The starting design is a helical minibinder of 79 residues, and it finds no reliable position on its target, the bacterial carboxysome shell protein CcmK4.

Target sequence: MSQQAIGSLETKGFPPILAAADAMVKAGRITIVSYMRAGSARFAVNIRGDVSEVKTAMDAGIEAAKNTPGGTLETWVIIPRPHENVEAVFPIGFGPEVEQYRLSAEGTGSGRR

Starting binder: MSLKEILEKLEEIERSERIDFTKIFKVLIALAESEDFRDDIERVVIEMAMDFVKENAGGSEQFRFVVRFLKRLVKRKAQ

Computed backbone of the complex, before any changes:
Amino acid sequence: MSQQAIGSLETKGFPPILAAADAMVKAGRITIVSYMRAGSARFAVNIRGDVSEVKTAMDAGIEAAKNTPGGTLETWVIIPRPHENVEAVFPIGFGPEVEQYRLSAEGTGSGRR
Amino acid sequence: MSLKEILEKLEEIERSERIDFTKIFKVLIALAESEDFRDDIERVVIEMAMDFVKENAGGSEQFRFVVRFLKRLVKRKAQ
């Protein structure tokens, strides 16, 4: 049984998250598994699919978010082979199990568990 | 309601000087019920917009973005 990759993208402002979601579903064979308001004016979209499809979709979503006025791209993460503990919590957004992977995009470079 | 009729209503909403949330909601419901958007991928994007409008604290610029976005979505399908 193959595991699917996980992607997550977060913005400030609603316009960029909506554009990113649209771009992601057009660019790759992925499923949006959840979307949420992640705090004051912060929004997130979470996707799953084969690793190559998730990477392609995330690239498109990142570009769409960057190019859409009304907000900013805050962070994103791709987890190619998520551990079962990550899968158990993923649909509800970022948690302690996922935080280490966010450092590969825009973190301080810690990389520690 | 046809995609052409939905587009005409979106253009009417866009021209209005005051955002009419009831009209935006009616259009979003029509899109969510439309046979042309039964694909669950595009439906999730429509649902994101609907939830945003329902929670409504945004400024008029964000609602105008939603209207413009929905116009592009409908034009893409009506092709």

All structures and effects described here come from computation, and none from experiment. Every swap is made in the binder.

The first candidate carries F52W in helix 3 and R76F in helix 4, where neither old residue has contacts that can be assigned. Predicted affinity is lower. The binder still does not settle, so there is no interface to explain the drop.

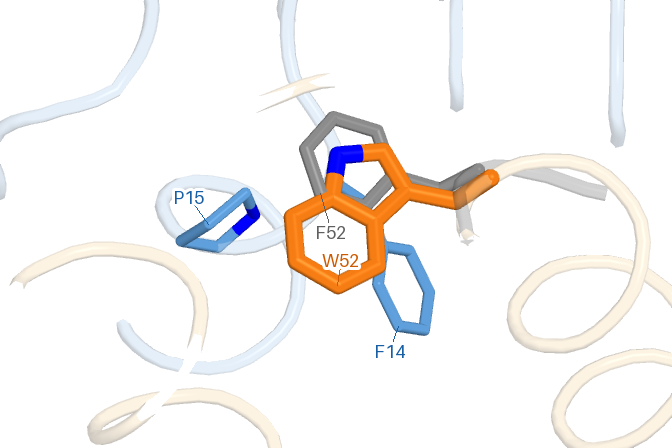
F52W near target Phe14 and Pro15, with the old binder overlaid on the new pose; old side chains are gray, new ones orange and target residues blue. Only one of the repeated predictions is pictured each time, with dashes for its possible hydrogen bonds; the text counts only contacts that most of the models share.

V45Q and A49L enlarge two helix 3 residues, again without known partners. The pair is computed to be unfavorable, and the binder's position stays uncertain.

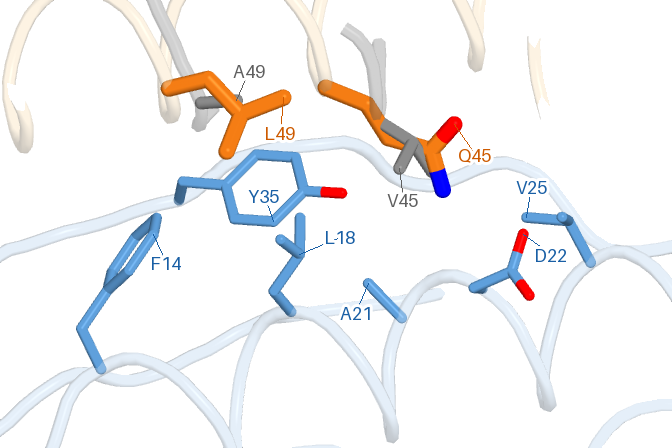
V45Q and A49L with target Leu18, Ala21, Asp22 and Val25.

Next come I41N in helix 3 and V66I and F69L in helix 4, still on the unplaced starting design. Predicted affinity is higher, and this becomes the best design so far, now with a defined pose. Asn41 rests on target Val25 and hydrogen-bonds to the backbone of Ile30 and Ile32. Ile66 meets target Phe14, while Leu69 lies across Leu18, Ala19 and Asp22. The asparagine amide may fix the binder's position through bonds that isoleucine's side chain cannot make, though no swap is tested alone.

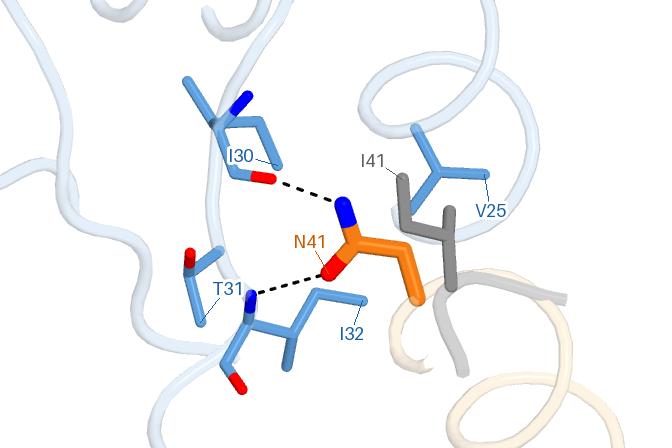
I41N with target Val25, Ile30, Thr31 and Ile32.

V44I lengthens a valine that sits against target Ile32 and Tyr35, and L73I changes a leucine that grazes Asp22. Together they are predicted to be damaging. The pose becomes uncertain, perhaps because there is little spare room at position 44.

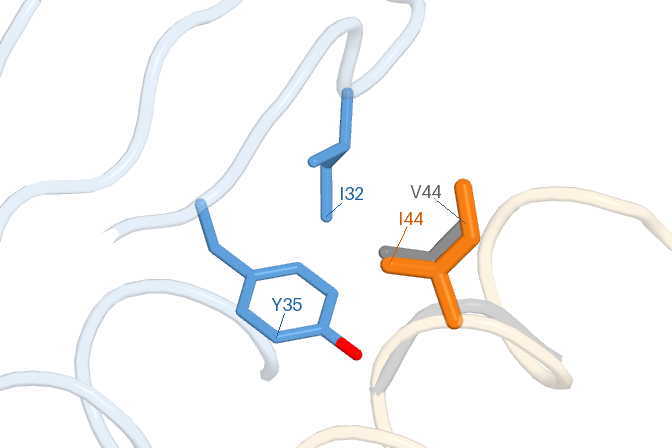
V44I with target Ile32 and Tyr35.

The following candidate combines M48I and A49S. Met48 reaches target Ile17, Leu18, Ala21 and Tyr35, and Ala49 touches Leu18. Predicted affinity is much lower, and the binder loses its place. A shorter, branched isoleucine may not span this hydrophobic patch, and serine brings a hydroxyl to a nonpolar contact.

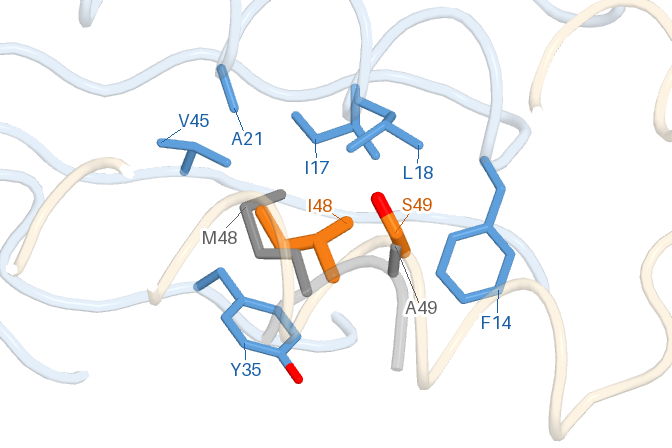
M48I and A49S with target Ile17, Leu18, Ala21 and Tyr35.

V44D returns to the valine on target Ile32 and Tyr35, accompanied by Q62M at a glutamine that just brushes Phe14. This is computed to be strongly unfavorable. No dependable pose remains, plausibly because a carboxylate is costly to bury against those side chains.

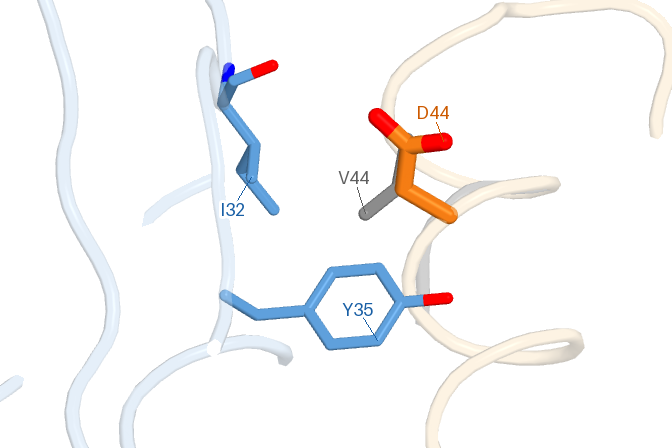
V44D with target Ile32 and Tyr35.

F52L replaces a ring that lies against target Phe14 and Phe43, while Q62E puts a charge at the light contact with Phe14. The combination is predicted to be very damaging, leaving the binder unplaced. Leucine probably cannot supply the broad, flat surface that suits these aromatic partners.

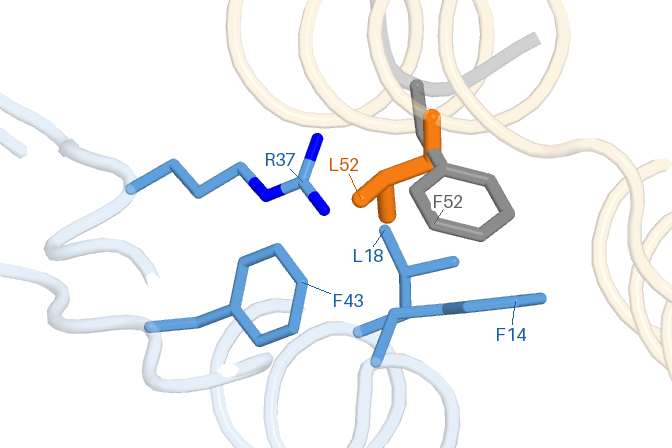
F52L with target Phe14, Leu18, Arg37 and Phe43.

D40T and E47Q remove two acidic groups from helix 3. Asp40 has no lasting partner, and Glu47 only skims target Tyr35. The pair is computed to be favorable and joins the best design so far. Thr40 stays free, and Gln47 touches Ser110 near the target's C-terminus. That contact or the reduced negative charge could help, but the two cannot be separated.

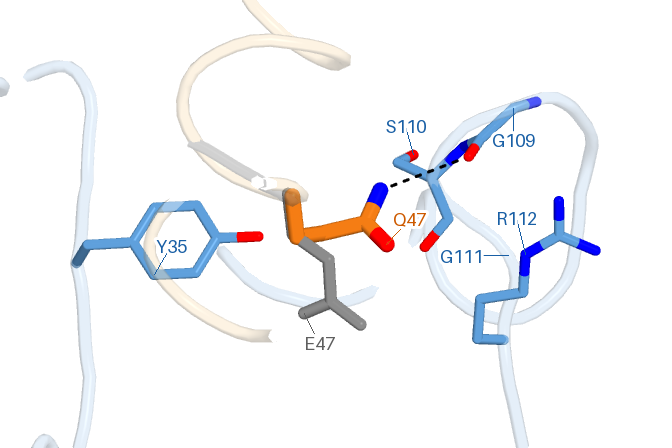
E47Q with target Tyr35 and Gly109 to Arg112, the old binder overlaid on the new pose.

Another candidate brings together M48I, A57N and F65I. Met48 covers the patch around target Leu18, Ala57 sits in a loop grazing Arg37, and Phe65 contacts Pro15, Leu18, Ala19 and Thr68. Predicted affinity is far lower, with no settled pose. Shortening two well-connected hydrophobic side chains likely leaves gaps around Leu18.

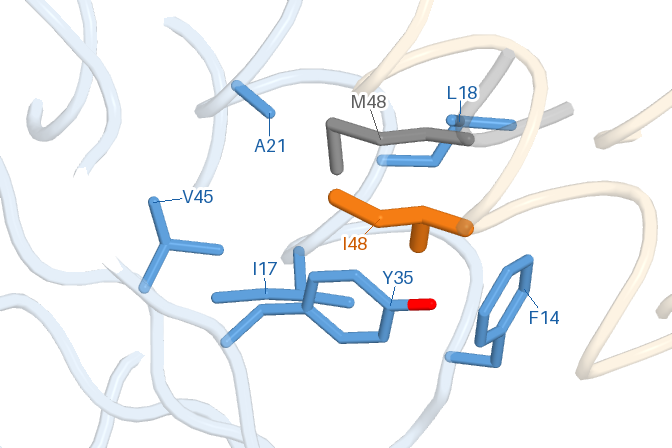
M48I with target Ile17, Leu18, Ala21 and Tyr35.

Q62R and F65M both fall in helix 4, where Gln62 now rests on target Pro15 beside the broad Phe65 contact. They are computed to be highly unfavorable. The binder shifts, Arg62 finds no stable partner, and Met65 reaches only target Pro15 and Pro69. Binder Val45 also leaves Leu18, and binder Leu69 leaves Asp22. A flexible methionine may brace this helix less well than a ring.

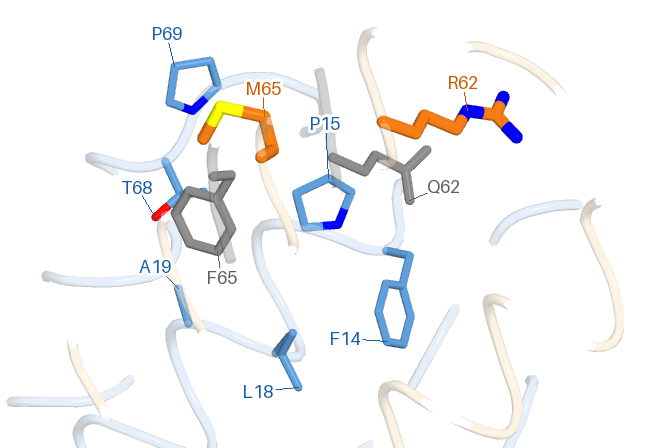
F65M and Q62R with target Pro15, Leu18, Ala19, Thr68 and Pro69.

Q47N shortens the glutamine touching target Ser110, and I66V trims the isoleucine on Phe14. Predicted affinity is lower. Asn47 merely grazes Tyr35, while Val66 still meets Phe14. Lost reach at position 47 is a possible cause, though the smaller valine may contribute.

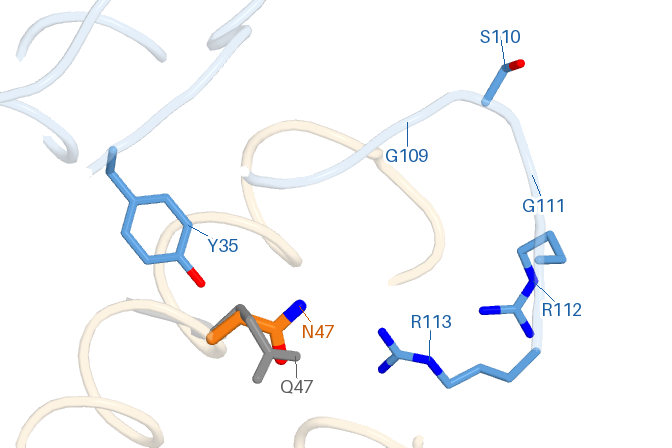
Q47N with target Tyr35 and Gly109 to Arg113.

M48R and A49I revisit the neighboring residues that share target Leu18. This pair is predicted to be severely damaging, and the pose dissolves. Arginine would carry charge into a hydrophobic patch, and isoleucine may crowd a space that fits alanine.

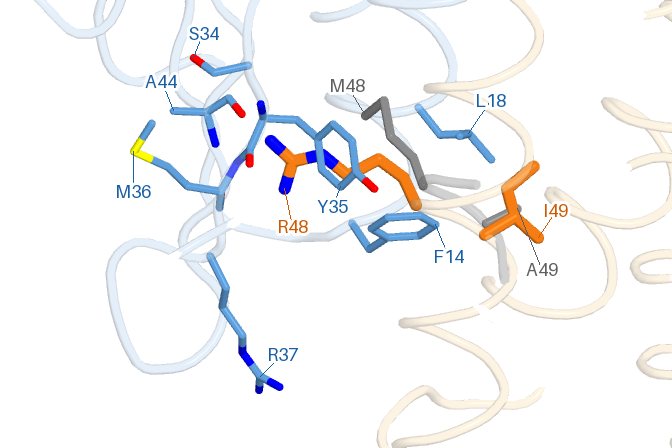
M48R and A49I near target Leu18, Tyr35 and Arg37, with the variant overlaid on the earlier pose.

K54R alters a lysine with no regular partner, and R76E reverses the charge of an arginine that forms a salt bridge with target Asp22 and leans on Lys26. The result is computed to be unfavorable. Arg54 remains free, Glu76 pairs with target Lys26, and binder Arg72 takes over Asp22, at the price of lying near the positive Lys26. Binder Val45 loses Leu18, and Leu69 loses Ala19 and Asp22. The new salt bridges apparently do not make up for what is given up.

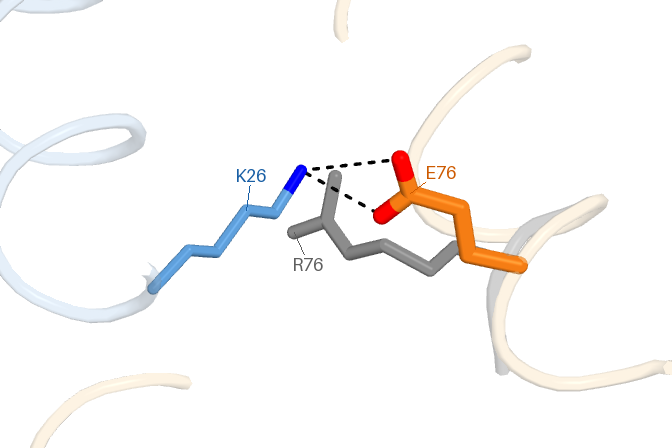
R76E with target Lys26, the old binder overlaid on the new pose.

R43V, A49K and E55P all lie in helix 3. Arg43 has no consistent contact, Ala49 touches target Leu18, and Glu55 forms a salt bridge with Arg37. Predicted affinity is much lower, and the binder no longer docks reliably. Lysine is probably too long and charged for the Leu18 contact, while proline removes the acid and may distort the helix.

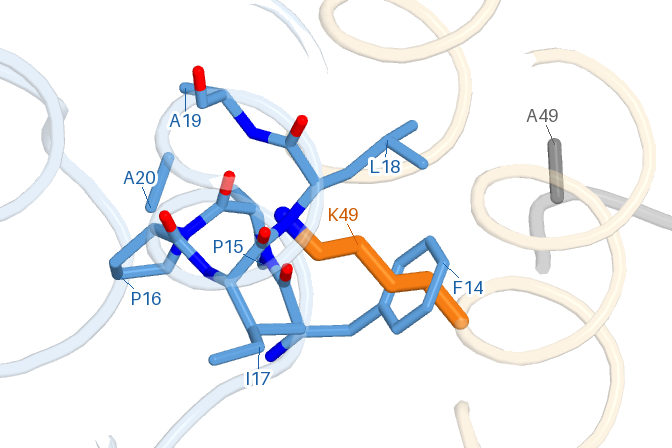
A49K with target Phe14 to Ala20, the variant overlaid on the earlier pose.

A32L enlarges a helix 2 residue with no steady partner, and L69F restores the original ring where leucine touches target Leu18, Ala19 and Asp22. The swaps are predicted to be advantageous, and both pass into the best design so far. The pose shifts, with Phe69 lying on Leu18 and Asp22, binder Val45 leaving Leu18, and Leu32 making no lasting contact. The ring may cover the target helix better, or Leu32 may support the binder's fold. This also suggests that F69L was not what helped earlier.

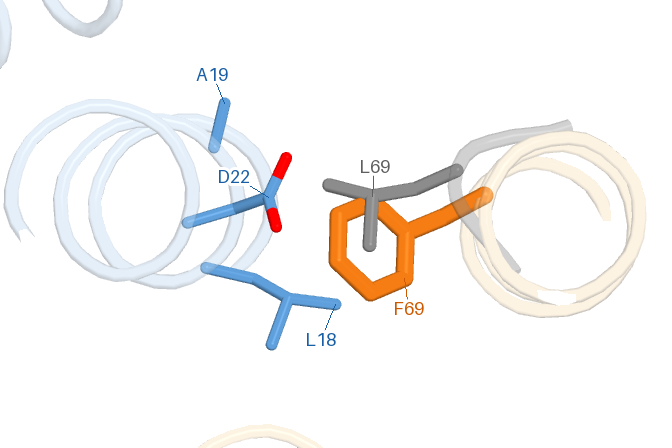
L69F with target Leu18, Ala19 and Asp22.

E33D, Q62F and R76K are tried together. Glu33 has no regular partner, Gln62 rests on target Pro15, and Arg76 pairs with Asp22 while lying against the like-charged Lys26. They are computed to be strongly unfavorable, and no clear pose survives. A ring may be too bulky at position 62, and lysine keeps the charge at 76 but lacks arginine's broad hydrogen-bonding group.

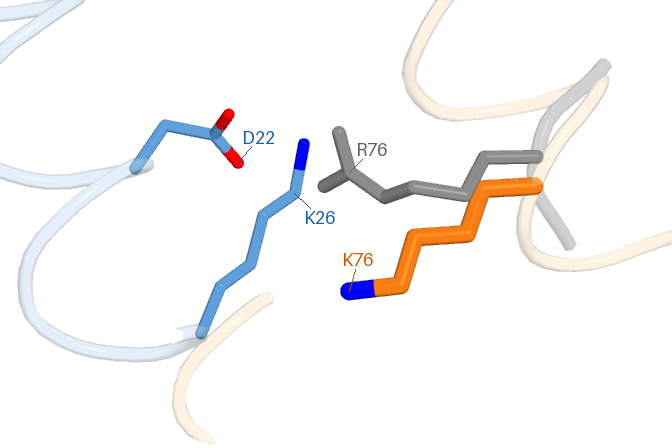
R76K with target Asp22 and Lys26.

L32F changes the uninvolved helix 2 leucine, and F52M changes the ring on target Phe14 and Phe43. Predicted affinity is far lower. Phe32 reaches target Tyr101, and Met52 touches Phe14 and Pro15 but misses Phe43. Binder Glu55 moves against Phe14, while Phe65 loses Leu18 and Ile66 loses Phe14. The ring at 52 seems to help organize the packing around it.

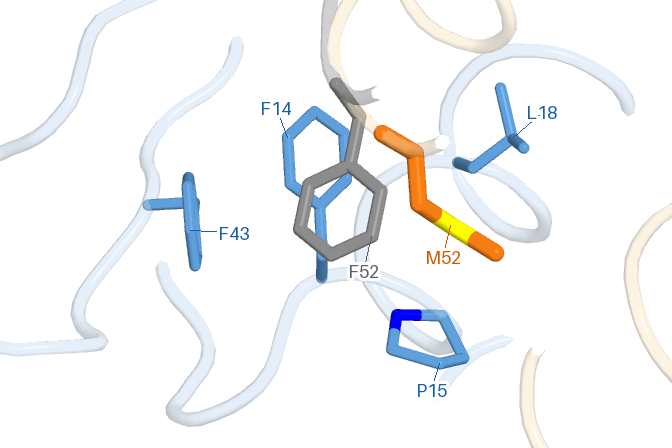
F52M with target Phe14, Pro15, Leu18 and Phe43.

I19V in a loop and K26E in helix 2 replace binder residues with no persistent target contact. This candidate is computed to be favorable, and both swaps are kept. Neither new residue engages the target, but the salt bridge from binder Glu55 to target Arg37 reappears. Any benefit is presumably indirect, as local contacts do not explain it.

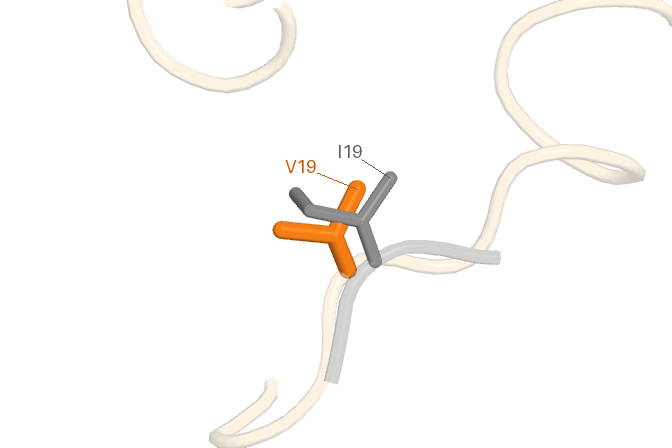
I19V, with no target residue close enough to be drawn.

That candidate is the best overall, with a confidently modelled interface and a predicted affinity far higher than the start's. It carries I19V, K26E, A32L, D40T, I41N, E47Q and V66I.

Final binder: MSLKEILEKLEEIERSERVDFTKIFEVLIALLESEDFRDTNERVVIQMAMDFVKENAGGSEQFRFIVRFLKRLVKRKAQ

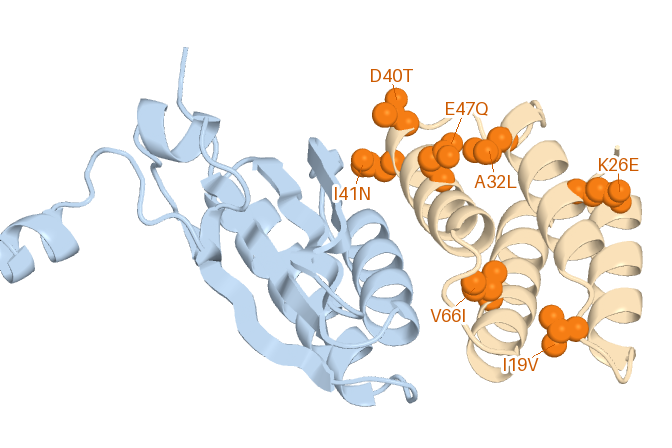
The final complex, with the target pale blue, the binder pale orange and side chains that differ from the start as orange spheres.

The predictions favor a binder that lays helices 3 and 4 over the target's hydrophobic surface around Phe14 and Leu18, although the swaps come in groups and each position's role is inferred. At the center they favor a long, unbranched, nonpolar Met48 reaching Ile17, Leu18, Ala21 and Tyr35, with a small Ala49 beside it. Compact valines suit position 44, against target Ile32 and Tyr35, and position 45, against Ala21, Asp22 and Val25. Phenylalanine is preferred at 52 for target Phe14 and Phe43, at 65 for Pro15, Leu18 and Thr68, and at 69 for Leu18 and Asp22, with binder Ile66 adding cover on Phe14.

Around that core, the favored residues are polar: Asn41 bonding to the backbone of target Ile30 and Ile32, Asp51 bonding to Tyr35, Glu55 pairing with Arg37, Gln62 on Pro15, and Arg76 pairing with Asp22. The predictions argue against charge at binder positions 44, 48 and 49, extra bulk at 44 and 49, loss of the rings at 52 and 65, and replacement of Gln62 or Arg76. They also discourage gaining a peripheral contact at the expense of the packing on target Phe14 and Leu18.